The target is the N1R/p28-like protein of Betaentomopoxvirus: MHYIILSSIECIPINESYWYYIIDDNIKFIIDKNNGFINATHLCKIYKKNIKCWFKKYIKINDCKDYYYKNNKIHANNLIYGIYIHKWLLLDLISWISVDLDKLYYMIQNDYYYD

The starting binder is a nanobody: EVQLQASGGGLVQAGGSLRLSCAASGRTDDILNVAWFRQAPGKEREFVTAIFVTGGYPSYTDSVKGRFTISRDNAKNTVYLEMNSLKPEDTAVYYCATRLRGRPGPYNRPEHMNYWGQGTQVTVSS

The two are predicted to dock like this:
């Protein structure tokens, strides 16, 4: 049991549709509030990973089109831009980044990002 | 392609213990997680437990929490299920299954598993 409770969670609205979360001043991620999709581009950027490597190898080749979308709004701030993924792809991404993100995974799988 | 070998089943008295093994071979570098399911006579195959790649974090169905422990030996590509304090209602055929990378889906639904091992029978007598 490692995902409890010792966590502090900050939630900062970027706008009406996108929220920025910080767990323990450490794990930072962006959620599309309307559908629960997670900004995979931003997450990879934080951990200095190139999302295109993961996407081409595992996602594009396996026809996962219903489980991601691309947000190309360039006149918004850079935090919103990128590939957003359904929670059913999050474990795959996290294991590829290979950093302990169990608290993020737990929060998303239990839908704690609402509110 | 992945092959899964489940073993370790048997007959045990209520309150006893068993250890199941699931050895993976073939194209194992694409495995995302390994899960155990069970099927009692006349019932649907149900989720028991899974182990995640990140941090080796386990997930358990409520009825086995505190009694069952899943673990992984990365060097042997083998997942273990330690079953303690066994009850007659744990009697079932136990299956290991795996989900592959690049396949969206929940980790705990039979219809989203990509490869299945043959079952191993666990029988708990009262």
């Amino acid at each position: 049991m490692h995902y409890i409770i010792l966590s502090s969670i900050e939630c900062i609205p970027i706008n009406e549709s996108y929220w920025y979360y910080i767990i323990d001043d450490n794990i930072k991620f962006i959620i599309d509030k309307n559908n629960g999709f997670i900004n995979a581009t931003h997450l990879c950027k934080i951990y200095k990973k190139n999302i295109k490597c993961w996407f081409k190898k595992y996602i594009k080749i396996n026809d996962c089109k219903d489980y991601y979308y691309k947000n190309n709004k360039i006149h918004a701030n850079n935090l919103i831009y990128g590939i957003y993924i359904h929670k059913w792809l999050l474990l795959d991404l996290i294991s590829w980044i290979s950093v302990d993100l169990d608290k993020l995974y737990y929060m998303i799988q239990n839908d704690y990002y609402y509110d | 392609e992945v092959q899964l070998q489940a073993s370790g089943g048997g007959l045990v008295q209520a309150g006893g213990s068993l250890r199941l093994s699931c050895a993976a071979s073939g194209r194992t570098d694409d495995i995302l997680n390994v899960a155990w399911f069970r099927q009692a006579p006349g019932k649907e195959r149900e989720f028991v437990t899974a182990i995640f790649v990140t941090g080796g974090y386990p997930s358990y169905t409520d009825s086995v929490k505190g009694r069952f422990t899943i673990s992984r030996d990365n060097a042997k590509n083998t997942v273990y299920l330690e079953m303690n304090s066994l009850k007659p209602e744990d009697t079932a055929v136990y299956y290991c299954a795996t989900r592959l990378r690049g396949r969206p889906g929940p980790y705990n639904r039979p219809e989203h598993m990509n490869y299945w091992g043959q079952g191993t029978q666990v029988t708990v007598s009262s």

Numbering is sequential along each chain and follows no antibody scheme. All structures and binding outcomes here are computed, not measured.

The target site combines helical residues, including Tyr58, Trp88, Leu89, Leu91 and Asp92, with loop residues Asn62, Cys64 and Tyr67. The binder's CDR3 makes most of the starting contacts, joined by Leu32 of CDR1 and Phe52 and Tyr57 of CDR2.

Relative to the starting design, the variant with Phe52→Tyr, Gly55→Tyr and Gly105→Phe is predicted to bind worse. Tyr52 adds a hydrogen bond to target Tyr105, Tyr55 meets target Val99, and Phe105 only grazes target Trp88. The binder shifts, gaining contacts with target Lys60 and Asp63 but losing the hydrogen bond from its Arg101 to target Ser95.

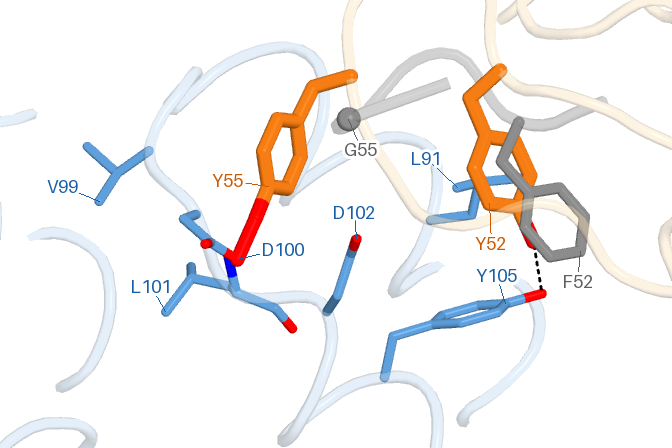
Phe52→Tyr and Gly55→Tyr near target Leu91, Val99 and Tyr105, with old side chains gray, new ones orange and target residues blue. Only one of the repeated predictions is pictured each time, with dashes for its possible hydrogen bonds; the text goes by what most predictions agree on, which may be fewer bonds.

Leu32→Arg with Gly102→Arg seems to hurt predicted binding severely. Leu32 originally rests against target Leu91 and Asp92, and the backbone of CDR3 Gly102 hydrogen-bonds to that aspartate. The variant cannot be placed reliably, perhaps because the arginines are too bulky despite their complementary charge.

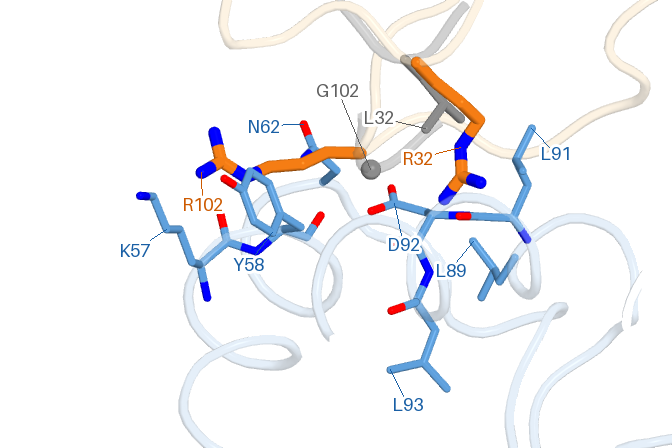
Leu32→Arg and Gly102→Arg, overlaid on the earlier pose, near target Tyr58, Leu91 and Asp92.

The pair Tyr57→Arg and Tyr107→Asn is predicted to outperform the starting design and is kept. Position 57 trades packing against target His2 for a faint contact with target Asp102. In CDR3, Asn107 packs against target Leu91 and hydrogen-bonds to target Tyr105, which the larger tyrosine only brushes. Binder Thr54 also bonds to the backbone of target Ser95. Either change could be responsible.

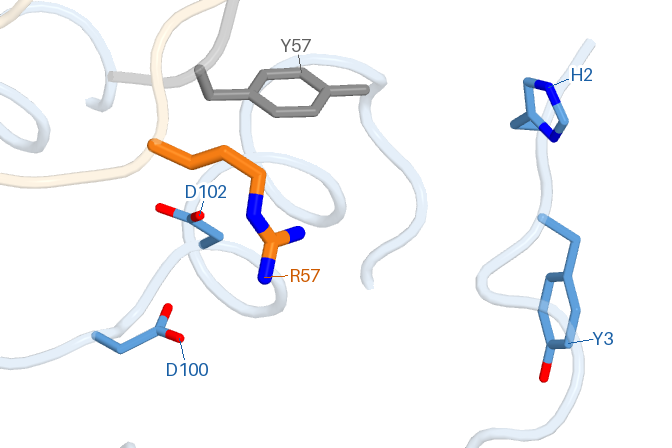
Tyr57→Arg near target His2 and Asp102.

Pro106→Gln is expected to make the binder more potent than the best design so far, and is carried forward. Both residues lie against target Trp88, but glutamine adds hydrogen bonds to it and to target Gln109, which plausibly explains the gain. Nearby, binder Gly102 gains a backbone bond with target Lys60, while binder Thr54 loses its hydrogen bond.

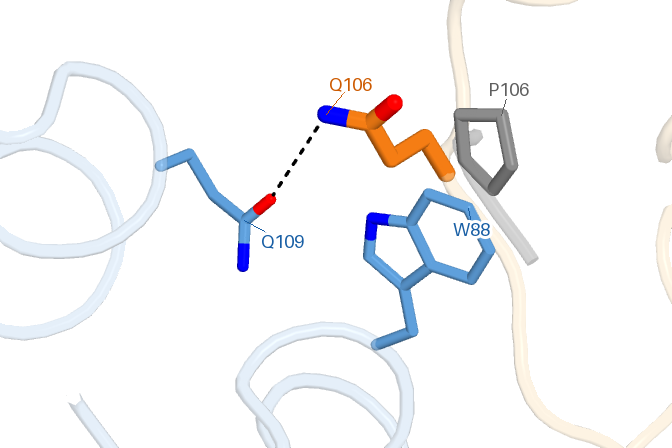
Pro106→Gln beside target Trp88 and Gln109.

Against the best design so far, the variant with Gly56→His, Gly102→Ser and Asn107→Arg is predicted to bind far worse. Beforehand, the Gly102 backbone bonds to target Lys60 and Asp92, and Asn107 to target Tyr105. Afterwards no dependable arrangement emerges, so the contacts cannot identify the harmful change.

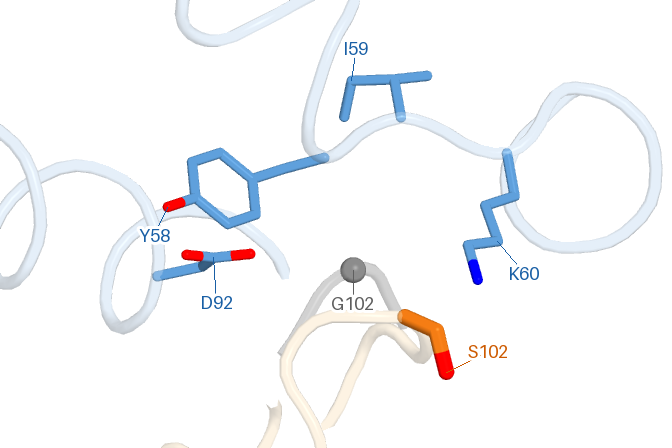
Gly102→Ser near target Tyr58, Lys60 and Asp92.

Arg57→Val with Gly102→Val appears to weaken modelled binding greatly. In the best design so far, Arg57 lies against target Tyr3 and bonds through its backbone to target Asp102. The variant's placement is uncertain, but a branched side chain at 102 may obstruct the loop's close approach to target Asp92.

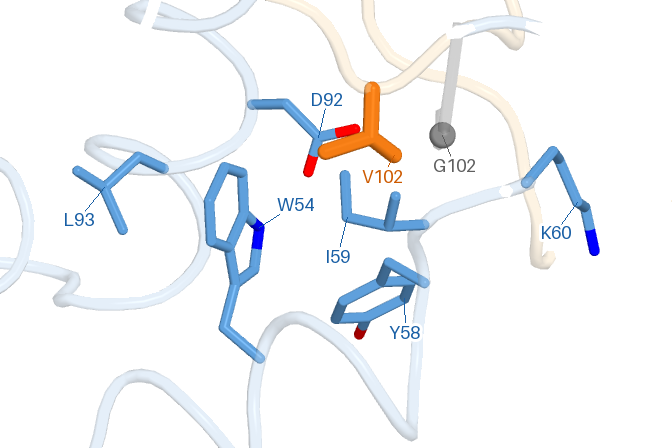
Gly102→Val, overlaid on the earlier pose, near target Tyr58, Lys60 and Asp92.

The set Gly56→Ile, Pro104→Leu and Gly105→Asp is computed to fall far short of the best design so far. Ile56 gains packing with target Ile94, Asp102, Tyr105 and Tyr106, and Asp105 keeps glycine's backbone bond with target Trp88 while adding a hydrogen bond to target Tyr105. However, Leu104 loses proline's contact with target Asp63, and binder Arg103 nears the like-charged target Lys60. Losing proline's rigidity, or pressing a carboxylate against target Trp88 and Leu91, may outweigh the gains.

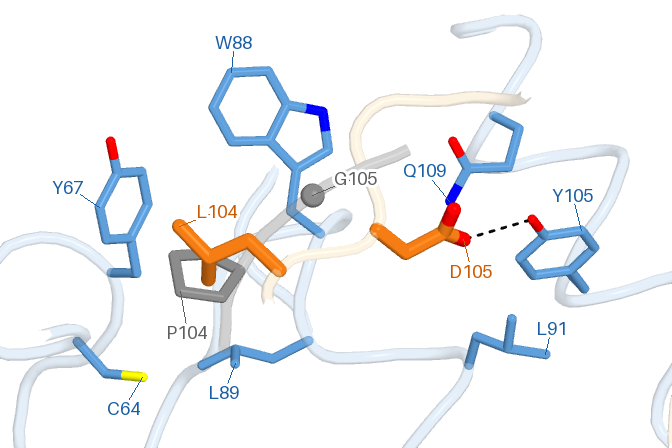
Pro104→Leu and Gly105→Asp near target Tyr67, Trp88, Leu91 and Tyr105.

Together, Asn33→Val, Phe52→Val and Arg103→His are predicted to raise potency over the best design so far, and all are retained. Val33 in CDR1 newly brushes target Leu91, and Val52 preserves phenylalanine's packing there. His103 gives up arginine's salt bridge with target Asp63 and its packing against target Lys60, while binder Pro104 gains contact with target Cys64. Removing a positive charge beside that lysine may help, but the contacts offer no clear explanation.

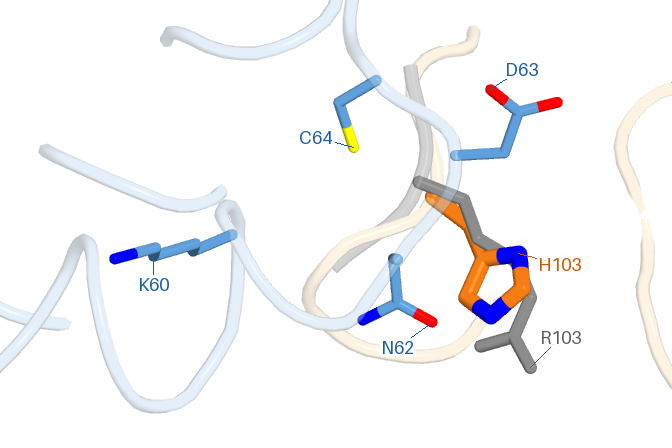
Arg103→His near target Lys60, Asn62, Asp63 and Cys64.

Compared with this new best design, the variant with Leu32→Tyr, Arg101→Met and His112→Leu is expected to bind much worse. Leu32 and His112 previously touch target Asp92 and Trp88, respectively. Arg101 in CDR3 forms a salt bridge with target Asp92, hydrogen-bonds to that residue's backbone and to target Ser95, and lies against target Tyr58 and Trp96. Methionine cannot supply those polar bonds, which may be one reason the variant finds no convincing position.

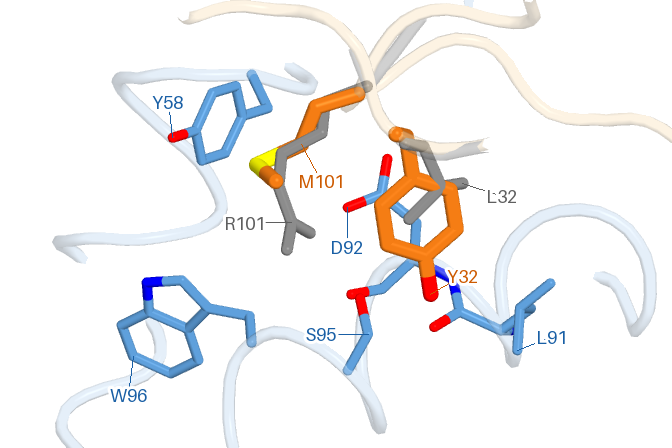
Arg101→Met and Leu32→Tyr, overlaid on the earlier pose, near target Tyr58, Asp92 and Ser95.

Combining Thr54→Ile, Arg101→Gln and Gly102→Ala seems to damage predicted binding heavily. Thr54 only skims target Ser95, whereas Arg101 and Gly102 both hold target Asp92. No reliable complex results. Lost charge and crowding around the aspartate are plausible causes, though neither is isolated here.

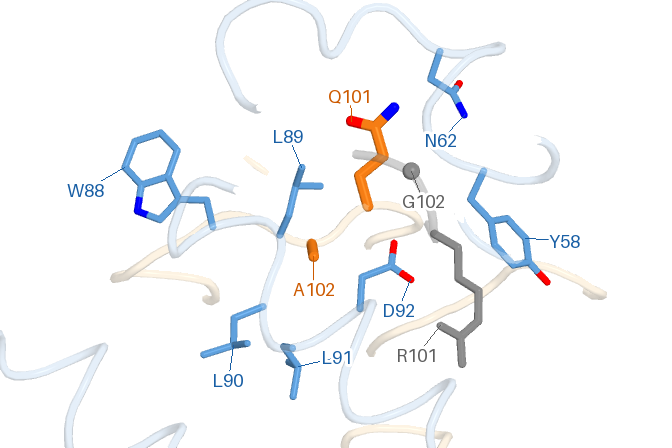
Arg101→Gln and Gly102→Ala, overlaid on the earlier pose, near target Tyr58 and Asp92.

The single change Arg101→Lys is predicted to underperform the best design so far. Lysine still reaches target Tyr58 but loses arginine's contacts with target Asp92, Ser95 and Trp96. Positive charge alone appears insufficient, probably because arginine's flat guanidinium group reaches farther and can bond to several partners at once.

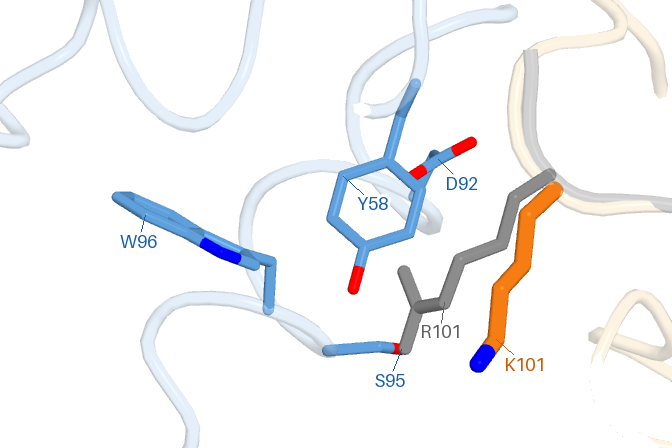
Arg101→Lys among target Tyr58, Asp92, Ser95 and Trp96.

Thr54→Val, Gly102→Phe and Asn107→Arg are expected to leave the binder far less potent than the best design so far. Each adds packing: Val54 with target Ser95, Phe102 with target Trp54 and Tyr58, and Arg107 with target Leu91 and Tyr105. Yet the binder moves, and its Arg101 loses the bond to the backbone of target Asp92. Making room for the ring may displace the loop.

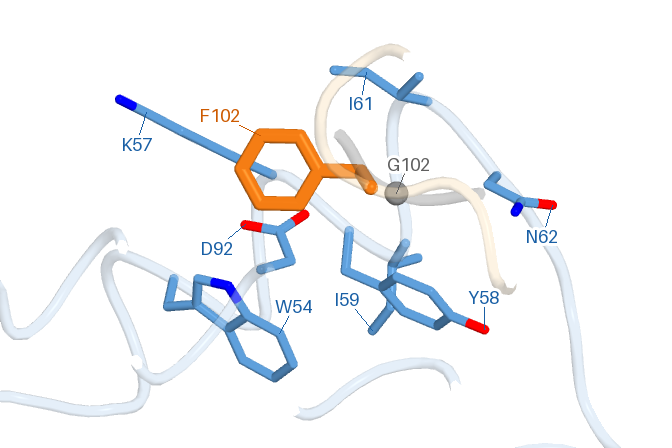
Gly102→Phe near target Trp54, Tyr58, Asn62 and Asp92.

Relative to the best design so far, the variant with His103→Arg, Pro104→Phe and Gln106→Glu is predicted to bind far worse. Arg103 returns a positive charge to the vicinity of target Lys60, Phe104 loses proline's contact with target Cys64, and Glu106 stays against target Trp88. Both repulsion and poorer fit could contribute.

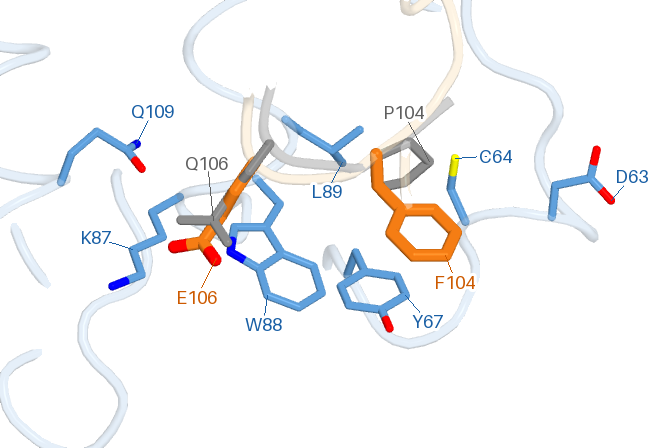
Pro104→Phe and Gln106→Glu near target Cys64, Tyr67, Trp88 and Gln109.

Pro104→Phe alone seems to reduce modelled binding sharply. Proline nestles among target Cys64, Tyr67, Trp88 and Leu89. Phenylalanine keeps the aromatic neighbours and reaches target His86, but loses the cysteine and leucine. This hydrophobic patch apparently suits a compact ring that also stiffens the loop.

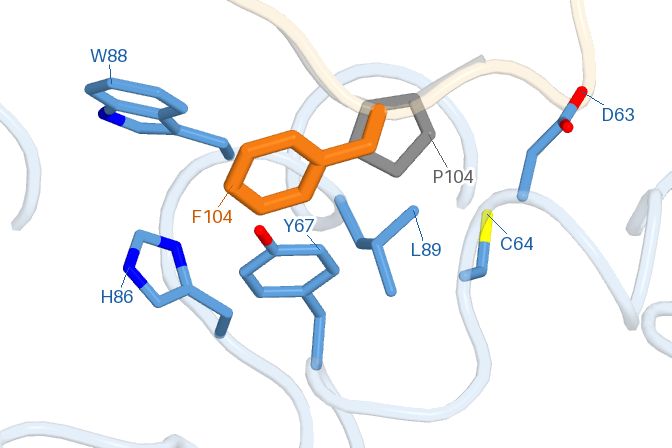
Pro104→Phe among target Cys64, Tyr67, His86, Trp88 and Leu89.

Gly102→Pro is computed to trail the best design so far by a wide margin. Glycine's backbone bonds to target Asp92, whereas proline has no amide hydrogen to donate, and the variant cannot be positioned with confidence. Variants that keep this hydrogen also fare badly, suggesting that glycine's small size or flexibility matters too.

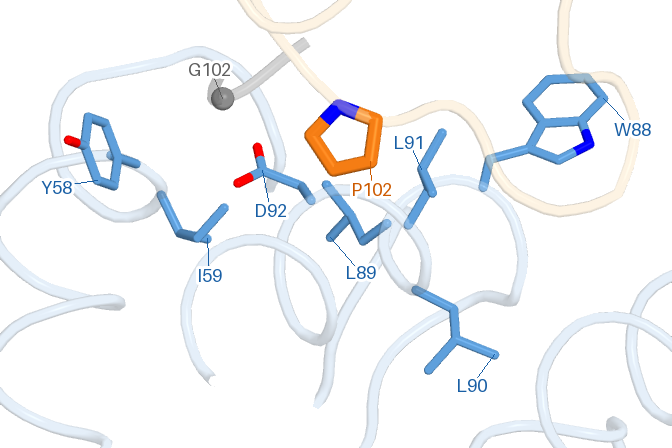
Gly102→Pro, overlaid on the earlier pose, near target Tyr58, Leu89 and Asp92.

Gly105→Arg is predicted to make the binder much less potent than the best design so far. Glycine's backbone hydrogen bond with target Trp88 disappears, and arginine makes only glancing contact there. The earlier phenylalanine and aspartate variants, though they include other changes, are consistent with a side chain being awkward at this point in CDR3.

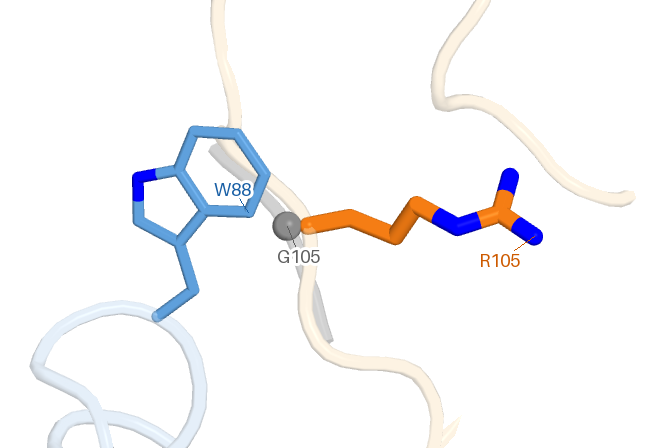
Gly105→Arg beside target Trp88.

The best design overall carries Asn33→Val, Phe52→Val, Tyr57→Arg, Arg103→His, Pro106→Gln and Tyr107→Asn. Its interface is modelled with confidence, and it is predicted to bind far better than the start.

Its sequence is: EVQLQASGGGLVQAGGSLRLSCAASGRTDDILVVAWFRQAPGKEREFVTAIVVTGGRPSYTDSVKGRFTISRDNAKNTVYLEMNSLKPEDTAVYYCATRLRGHPGQNNRPEHMNYWGQGTQVTVSS

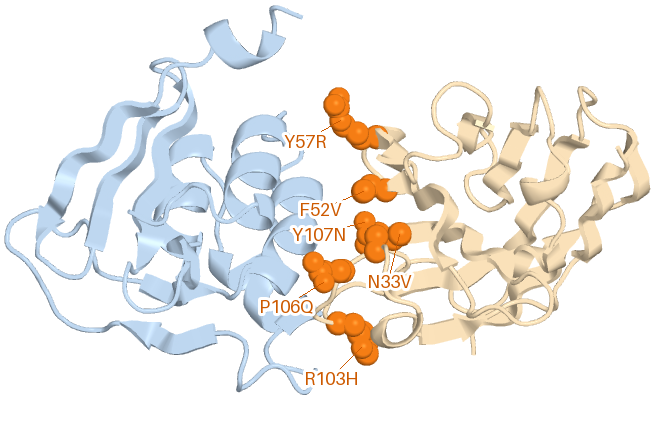
The final complex, with the target pale blue, the binder pale orange and side chains that differ from the start as orange spheres.

Against this target, the predictions favor a closely fitted CDR3. Binder position 101 needs arginine to engage target Asp92 and Ser95, and position 104 prefers proline against target Cys64, Tyr67, Trp88 and Leu89. Glycines at binder positions 102 and 105 make backbone bonds to target Asp92 and Trp88, respectively, and glutamine serves better than proline at 106. With less direct support, the predictions also favor a hydrophobic residue at binder position 52 against target Leu91, and arginine at 57, which forms a salt bridge with target Asp102 in the final design.

The predictions disfavor replacing either of those glycines, enlarging binder Pro104, exchanging binder Arg101 even for lysine, and possibly placing positive charge near target Lys60. Extra packing elsewhere does not appear to compensate for disturbing this loop.